# Fitting a nanobody to a helical face of a DUF5655 protein

The site studied here, on an archaeal DUF5655 domain-containing protein, posed a problem of mixed chemistry. Its helices interleaved aliphatic side chains with acidic and basic ones, so a binder had to cover nonpolar surface while accommodating charges of both signs. Every structure described below was computed, and every gain, loss or tie was likewise an estimate rather than a measurement.

Target sequence: MKVEREFYQYYLEYRVGSQEEYGVLLARFISRICERYPMVDYRISASSNLKVVMYFGGDNEIELKYAPPPYVGEYHNTKAFLQISCKTEKLLKECLDIFKATLVECELAKGEKN

Starting nanobody sequence: QVQLQESGGGLVQAGGSLRLSCAASGSGGDDIGEGWYRQAPGKQRELLASILLRFGPKYADSVKDRFTISRDNAKNTVYLQINSLKPEDTAVYYCNSRTLDENFRAEPYWGQGTQVTVSS

Here is the predicted structure of the unmutated complex.
């Protein structure tokens, strides 16, 4: 984890099989965060690449940054990124755990259809 | 890397109970959780229960009143308590472990299964 100006950040890259899978994954993850920490704001930035930044909790204690579905580009069709920024290391670990569990939950759902 | 050993199956009368165990050994990536499945002859494997980080237990509607999943982290073991058993619960029961590698890809590991047979 990286400590900078009272924020703990984790930048991750992961793979998705389709834009639909990407959209479902993000929706589930965001929903899980919202169950615990209300979304308080969001913005869309296009300064270099199209990005969504969402803010959750009191005093924006959680920030999520990601490319909106359906973002186009070779890497963006199968490779996705997520940046999580939190005011505490404990909160960052919680958010990362939720994302990892959401990934596995999505994979379990696919296994049921095979 | 991760090896799973199910145990606790057997022959039981209808209305009875069993506690299935899934002991994990070896090392893998980031361990996210476990699930229990079953497969009856001629049927597809079905998910019964799972326990994932921060999410707590989840159950299929068909079993949620009778089955309980739990984890003993000290023993690295996941349990499935199966109560009020019926003949239609007869199946091979499998546990499944999910890890994530350094690229956040899920790597499922399966046990060999344990037979549960419920007699009338």
């Amino acid at each position: 984890m990286k400590v900078e100006r009272e924020f703990y950040q984790y930048y991750l890259e992961y793979r998705v099989g389709s834009q639909e899978e990407y959209g479902v994954l993000l929706a589930r993850f965001i929903s899980r965060i919202c169950e615990r920490y209300p979304m308080v704001d969001y913005r869309i930035s296009a300064s270099s690449n199209l990005k969504v930044v969402m803010y959750f909790g009191g005093d924006n204690e959680i920030e999520l940054k990601y490319a909106p579905p359906p973002y186009v580009g070779e890497y963006h069709n199968t490779k996705a990124f997520l940046q999580i920024s939190c005011k505490t290391e404990k909160l960052l670990k919680e958010c990362l755990d939720i994302f990892k569990a959401t990934l596995v939950e999505c994979e379990l759902a696919k296994g049921e259809k095979n | 890397q991760v090896q799973l050993q199910e145990s606790g199956g057997g022959l039981v009368q209808a209305g009875g109970s069993l506690r299935l165990s899934c002991a994990a050994s070896g090392s893998g990536g980031d361990d996210i959780g476990e699930g229990w499945y079953r497969q009856a002859p001629g049927k597809q494997r079905e998910l019964l229960a799972s326990i994932l980080l921060r999410f707590g237990p989840k159950y299929a509607d068909s079993v949620k009143d009778r089955f309980t999943i739990s984890r003993d982290n000290a023993k690295n073991t996941v349990y499935l308590q199966i109560n009020s058993l019926k003949p239609e619960d007869t199946a091979v029961y499998y546990c499944n472990s999910r890890t994530l590698d350094e690229n956040f890809r899920a790597e499922p590991y399966w046990g060999q299964g344990t037979q549960v047979t419920v007699s009338s």

Residues are numbered sequentially along each chain, not by an antibody scheme. In the starting model, the binder's CDR1 set D30 against target K100 and I32 against target K100, A101 and V104. CDR2 lay along the same helix, while CDR3 reached across to the strand bearing target L12. Each candidate was made from the incumbent, the best design at that point, and compared with it.

## CDR3 and the edges of the site

In the model, F104M appeared to leave the binder no better or worse at binding the target. Binder F104 had rested against target L12, K100 and L103, and methionine kept the same partners. A flexible nonpolar chain evidently could stand in for the ring, but the tie left the starting design as the incumbent.

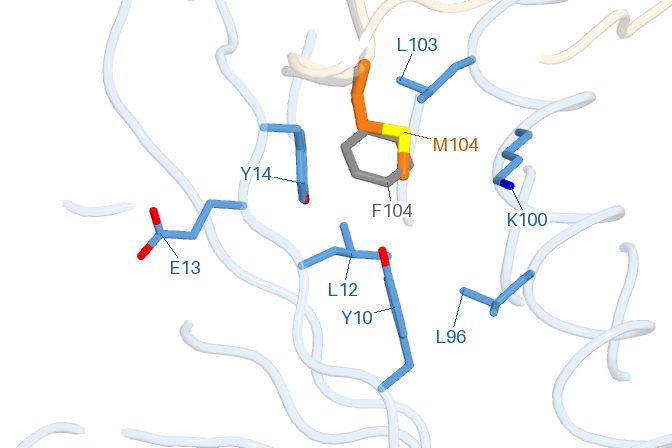
F104M near target L12, K100 and L103, with the old side chain in gray, the new one in orange and target residues in blue. These views use one predicted model apiece and draw its polar contacts as dashes; the text follows the consensus of the predictions, so the two can differ.

As for N96Q, the binder was predicted to bind about as well as before. Binder N96 only grazed target L108, and the longer glutamine did no more. An amide so marginal to the interface probably had little to gain or lose, and asparagine was retained.

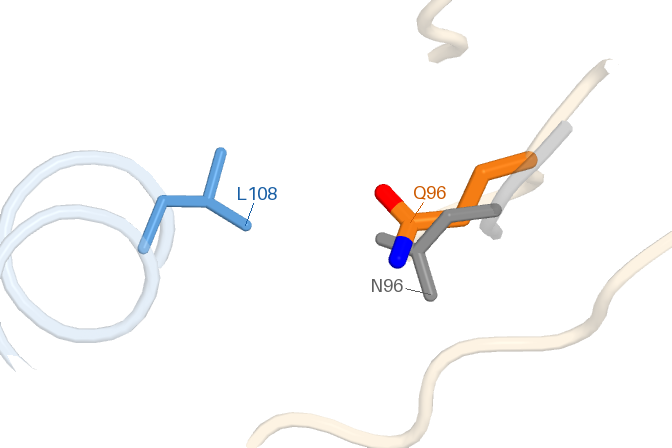
N96Q beside target L108.

## CDR2 and the neighboring loops around the main helix

The F55P variant was set against the incumbent, and its predicted binding was far inferior. In CDR2, F55 had covered target I98, A101, T102 and R32, whereas the proline variant could not be placed with confidence. Proline has little reach and restricts the backbone, and either property may have disturbed the loop.

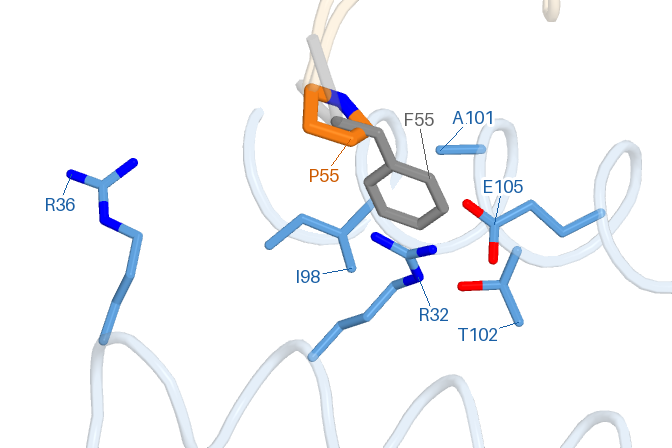
F55P with target R32, I98, A101 and T102.

Benchmarked against the incumbent, the R98D variant ranked far lower for predicted binding. The binder's R98, in CDR3, had lain across target V104 and L108, and no reliable complex emerged without it. Aspartate plausibly lacked the length to cover those residues, and it would also have brought negative charge near target E107.

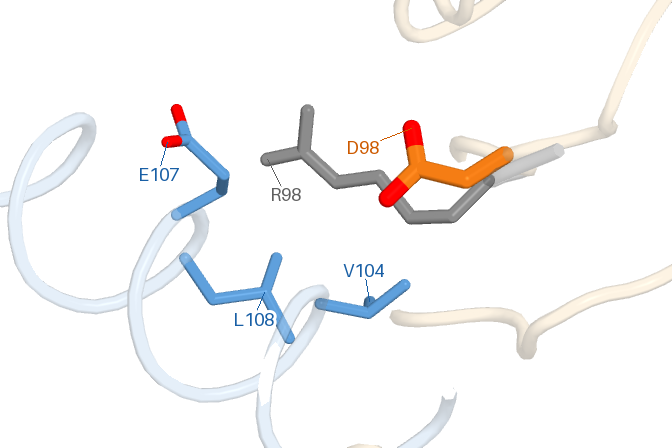
R98D, laid onto the earlier design's pose, with target V104, E107 and L108.

F55Y amounted to a large downgrade in predicted binding. Tyrosine preserved the ring that had met target I98, A101 and T102, yet the binder's position became uncertain. The added hydroxyl may have been too bulky or too costly to bury there.

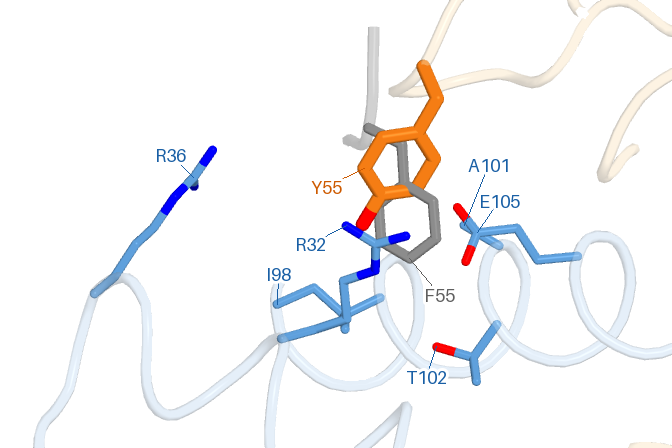
F55Y among target R32, I98, A101 and T102.

In the model, F104I appeared to leave the binder much worse at binding. No dependable pose replaced the contacts of F104 with target L12, K100 and L103. Since methionine had been tolerated, hydrophobicity alone seemed insufficient: isoleucine is shorter and branches next to the backbone, which may have kept it from reaching between helix and strand.

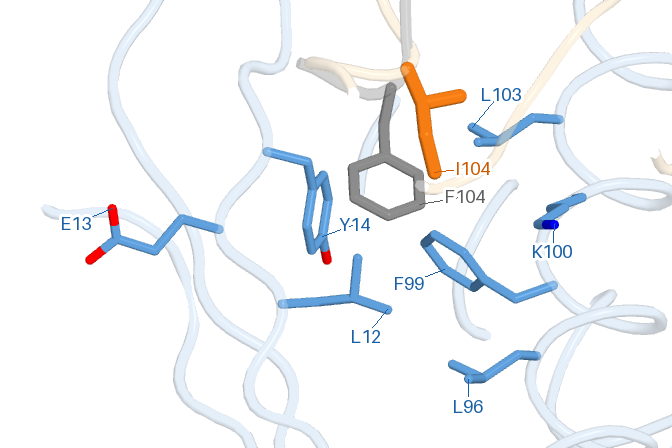
F104I near target L12, Y14, K100 and L103.

With F55H, the binder ended up with far weaker predicted binding and no well-defined placement. Histidine offered a smaller, more polar ring in place of the one that had covered target I98 and A101. Together with tyrosine, it suggested that this spot disfavored polar groups even on an aromatic side chain.

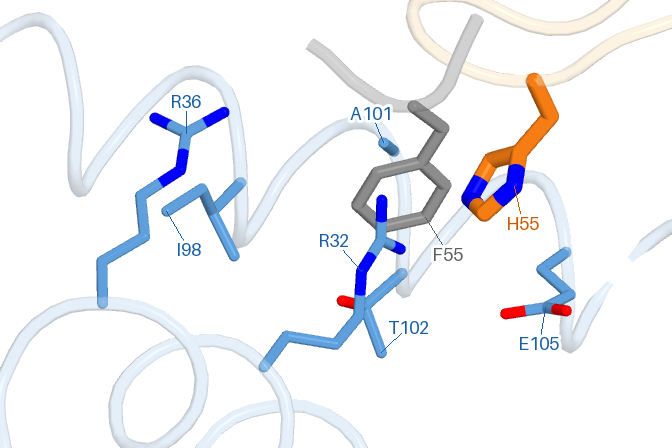
F55H with target R32, I98, A101 and T102.

The variant combining D30T and L52F was compared with the incumbent, and its computed binding proved far inferior. Binder D30 had formed a salt bridge with target K100, and binder L52 had packed against target V104 and E105. The model gave no trustworthy arrangement for the pair. Loss of the charge, crowding by the ring or both could have been responsible.

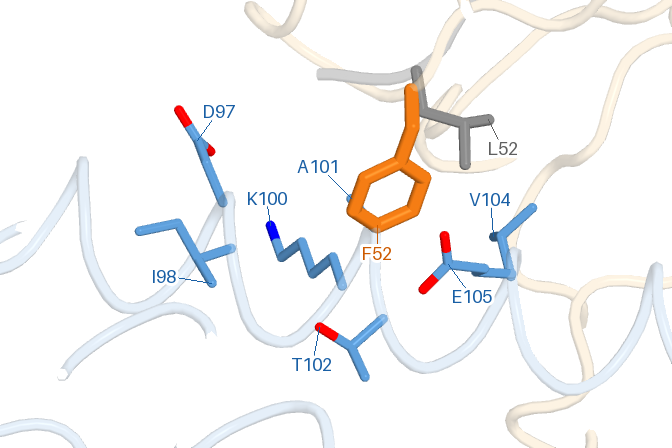
L52F, laid onto the earlier design's pose, near target A101, V104 and E105.

Measured only in silico against the incumbent, R54Y ranked far lower for binding. Binder R54 had formed a salt bridge with target D97, made a backbone hydrogen bond to target R36 and packed against target E94 and I98. A rigid, neutral tyrosine could not supply the ion pair, which may explain why the complex was no longer confidently predicted.

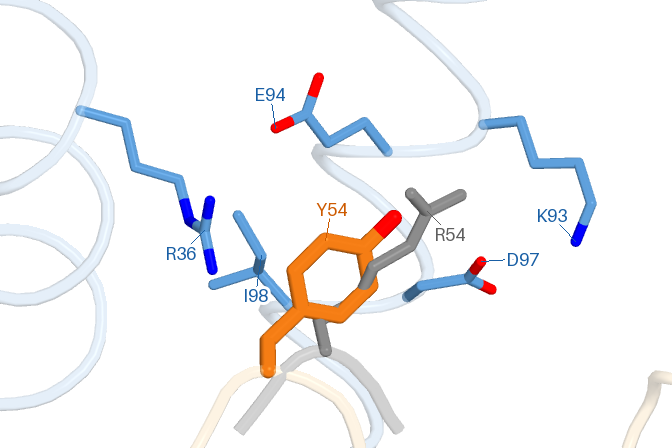
R54Y with target R36, E94, D97 and I98.

F55L represented an upgrade to predicted binding and became the new incumbent. Leucine kept the contacts with target R32 and A101 but gave up those with I98 and T102. Elsewhere, binder F104 lost touch with target L103, while the framework gained hydrogen bonds from Y37 to the backbone of target L108 and from R45 to that of target G111, against which Y37 also packed. A smaller side chain that remained nonpolar may have let the whole nanobody settle differently, since the local contacts alone did not explain the gain.

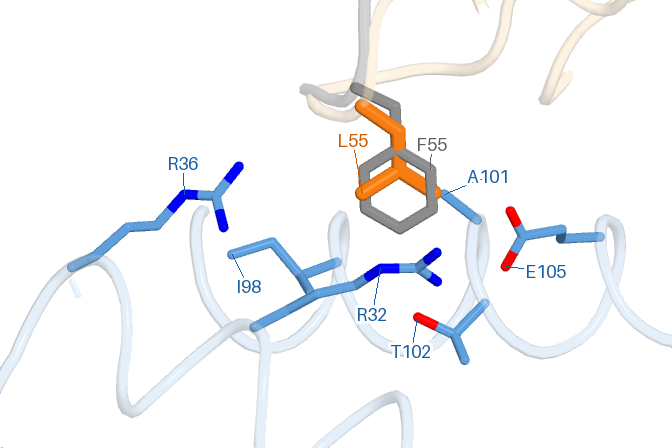
F55L among target R32, I98, A101 and T102.

In the model, R54Q appeared to leave the new incumbent worse at binding. Glutamine kept the backbone hydrogen bond to target R36, added another to that residue and removed a positive charge from the vicinity of target K93. However, it lost the salt bridge with target D97 and the packing against E94. The new framework contacts also vanished, although binder D30 now packed against target K100 and binder F104 regained target L103. The ion pair seemed to be worth more than these compensations, and arginine stayed.

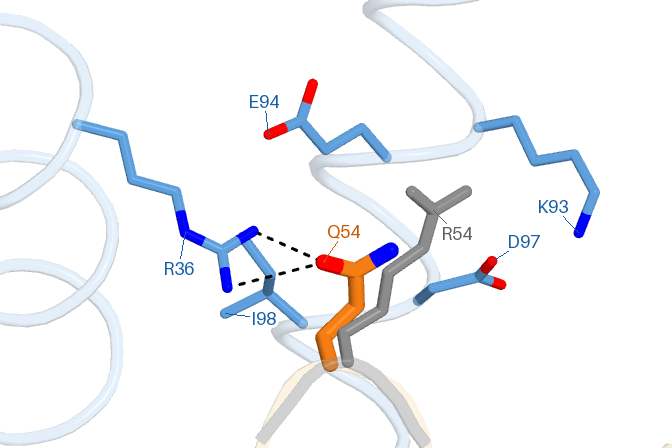
R54Q with target R36, K93, E94 and D97.

As for R54P together with L55I, the binder was expected to bind far worse. Proline still touched target D97 and I98 but lost the salt bridge, the hydrogen bond to R36 and the contact with E94. Isoleucine kept target R32 and A101 and added E105, while binder L53 lost its contact with target D97. The other results at position 54 made proline the likelier cause, but the edits were not tested separately.

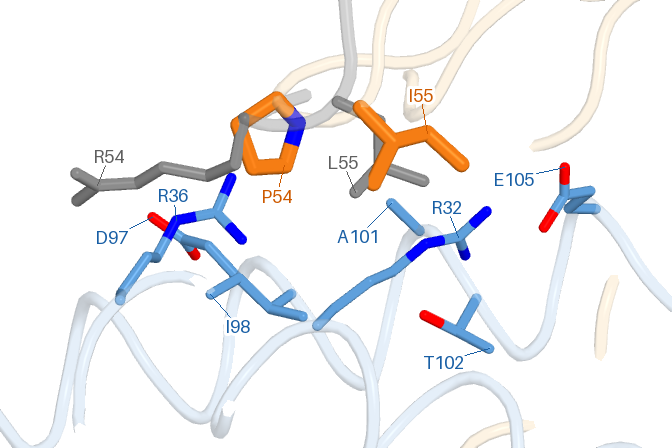
R54P and L55I with target R32, R36, D97, I98, A101 and E105.

The variant carrying L53F and N96L was set against the incumbent, and its predicted binding was much poorer. Binder L53 had leaned on target D97, and binder N96 had only brushed target L108. The variant's orientation was left unresolved. A ring might have crowded the D97 salt bridge, or leucine might have unsettled the base of CDR3, but neither explanation could be singled out.

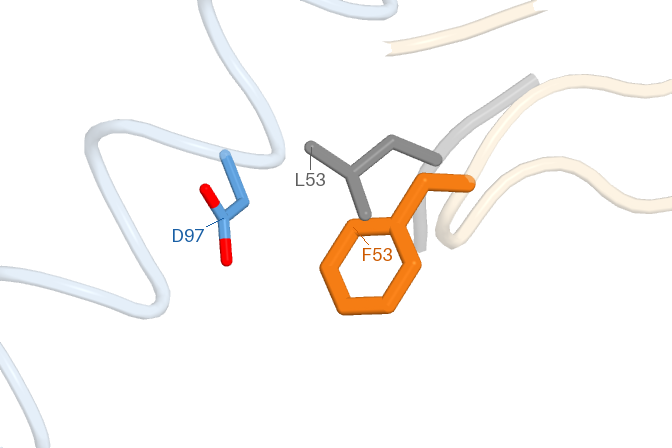
L53F beside target D97.

## CDR3 between helix and strand

Benchmarked against the incumbent, the A106I variant ranked higher for predicted binding and was carried forward. Binder A106 had touched only target E107, whereas isoleucine also reached V104, and binder F104 recovered its contact with target L103. The larger side chain probably covered nonpolar surface that alanine had left open. The framework contacts of Y37 and R45 disappeared, so they were apparently dispensable in this background.

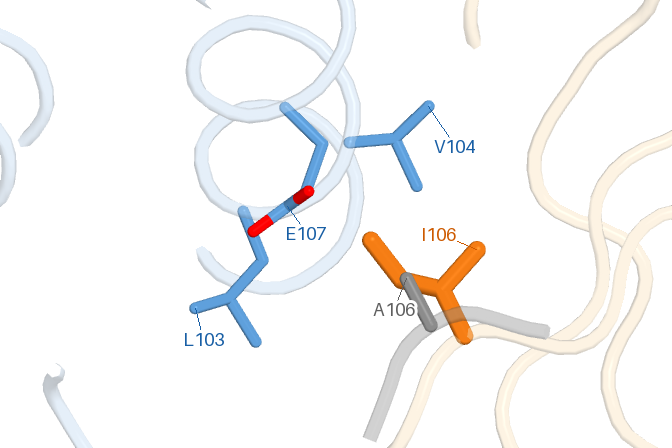
A106I with target L103, V104 and E107.

The pairing of L52Q and R98Q was a severe downgrade to computed binding. Both original binder residues had packed against target V104 and L108, with L52 also touching E105, and the variant found no convincing pose. Polar amides presumably covered this aliphatic patch poorly, although the loss could not be divided between the edits.

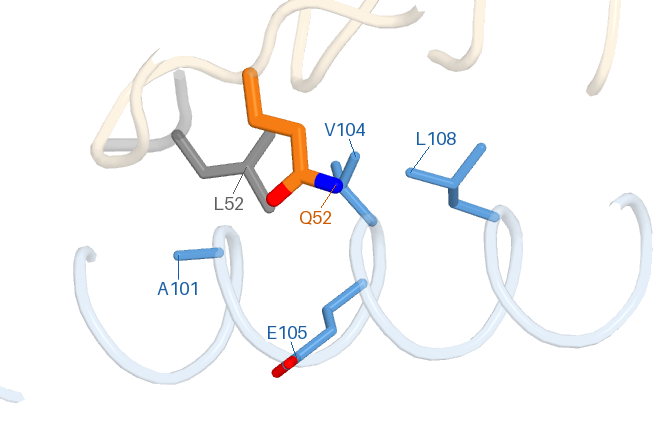
L52Q near target V104, E105 and L108.

In the model, L100V with F104M appeared to leave the binder better at binding, and this candidate became the incumbent. Valine kept the contact that leucine had made with target K100. Methionine retained target L12, K100 and L103 but exchanged Y10 and L96 for Y14 and F99, while binder I106 extended to target L103. F104M alone had been neutral in the starting design, so the gain could have come from valine, from the combination or from methionine fitting better after the intervening edits.

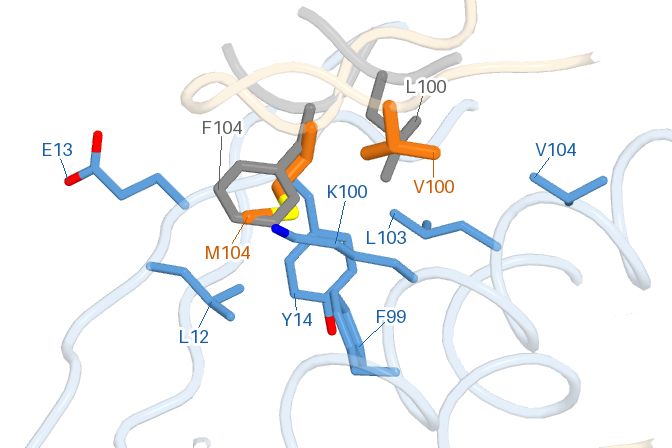
F104M and L100V with target L12, Y14, F99, K100 and L103.

With E102S, the binder ended up with about the same predicted binding as before. Glutamate and serine at this CDR3 position both made only glancing contact with target Y10. The charge seemed to matter little at the edge of the site, and the edit was not kept.

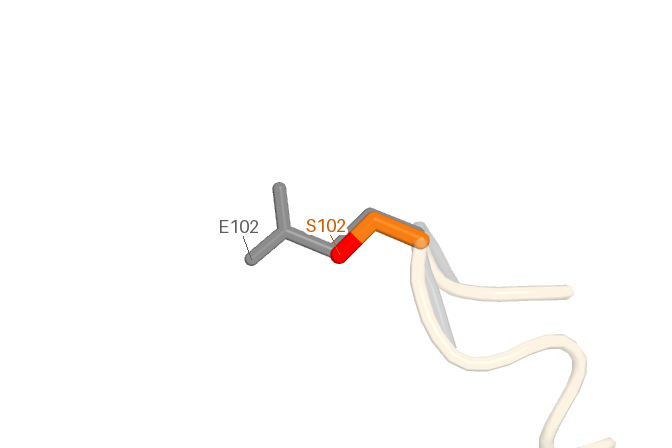
E102S, with no target residue close enough to be drawn.

## The interface as a whole

The best design carried F55L, L100V, F104M and A106I. It had a confidently modelled interface and was predicted to bind far better than the starting nanobody.

Final sequence: QVQLQESGGGLVQAGGSLRLSCAASGSGGDDIGEGWYRQAPGKQRELLASILLRLGPKYADSVKDRFTISRDNAKNTVYLQINSLKPEDTAVYYCNSRTVDENMRIEPYWGQGTQVTVSS

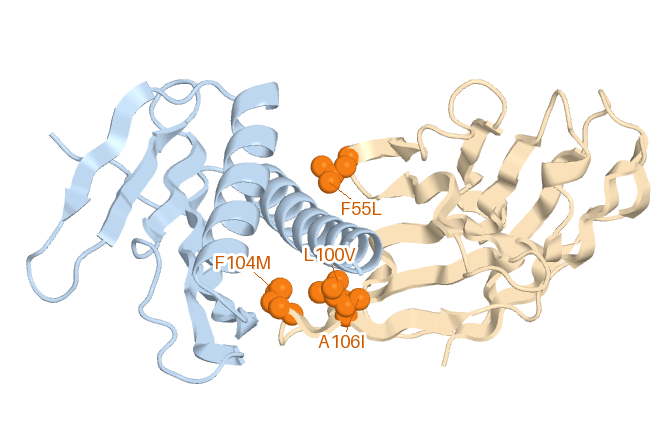
The final complex, with the target in pale blue, the binder in pale orange and the side chains that differ from the start as orange spheres.

The predictions favored nonpolar cover along the target helix, flanked by complementary charges. In the final model, binder R54 paired with target D97, binder D30 with target K100, and binder R98 with target E107 while also lying across V104 and L108. The case was clearest for arginine at 54 and 98, since D30 was never edited alone. Binder I32, L52 and L53 supplied further packing, though their individual requirements remained untested.

Shape mattered among the nonpolar positions. The models preferred leucine at binder position 55, against target R32 and A101, and isoleucine over alanine at 106, against target L103, V104 and E107. Position 104 suited a long side chain, methionine or phenylalanine, between target L12 and L103, and valine was accommodated beside it at 100. The peripheral binder positions 96 and 102 tolerated the polar single edits tried. The predictions argued against polar rings or proline at 55, isoleucine at 104, an acid at 98 and giving up the positive charge at 54.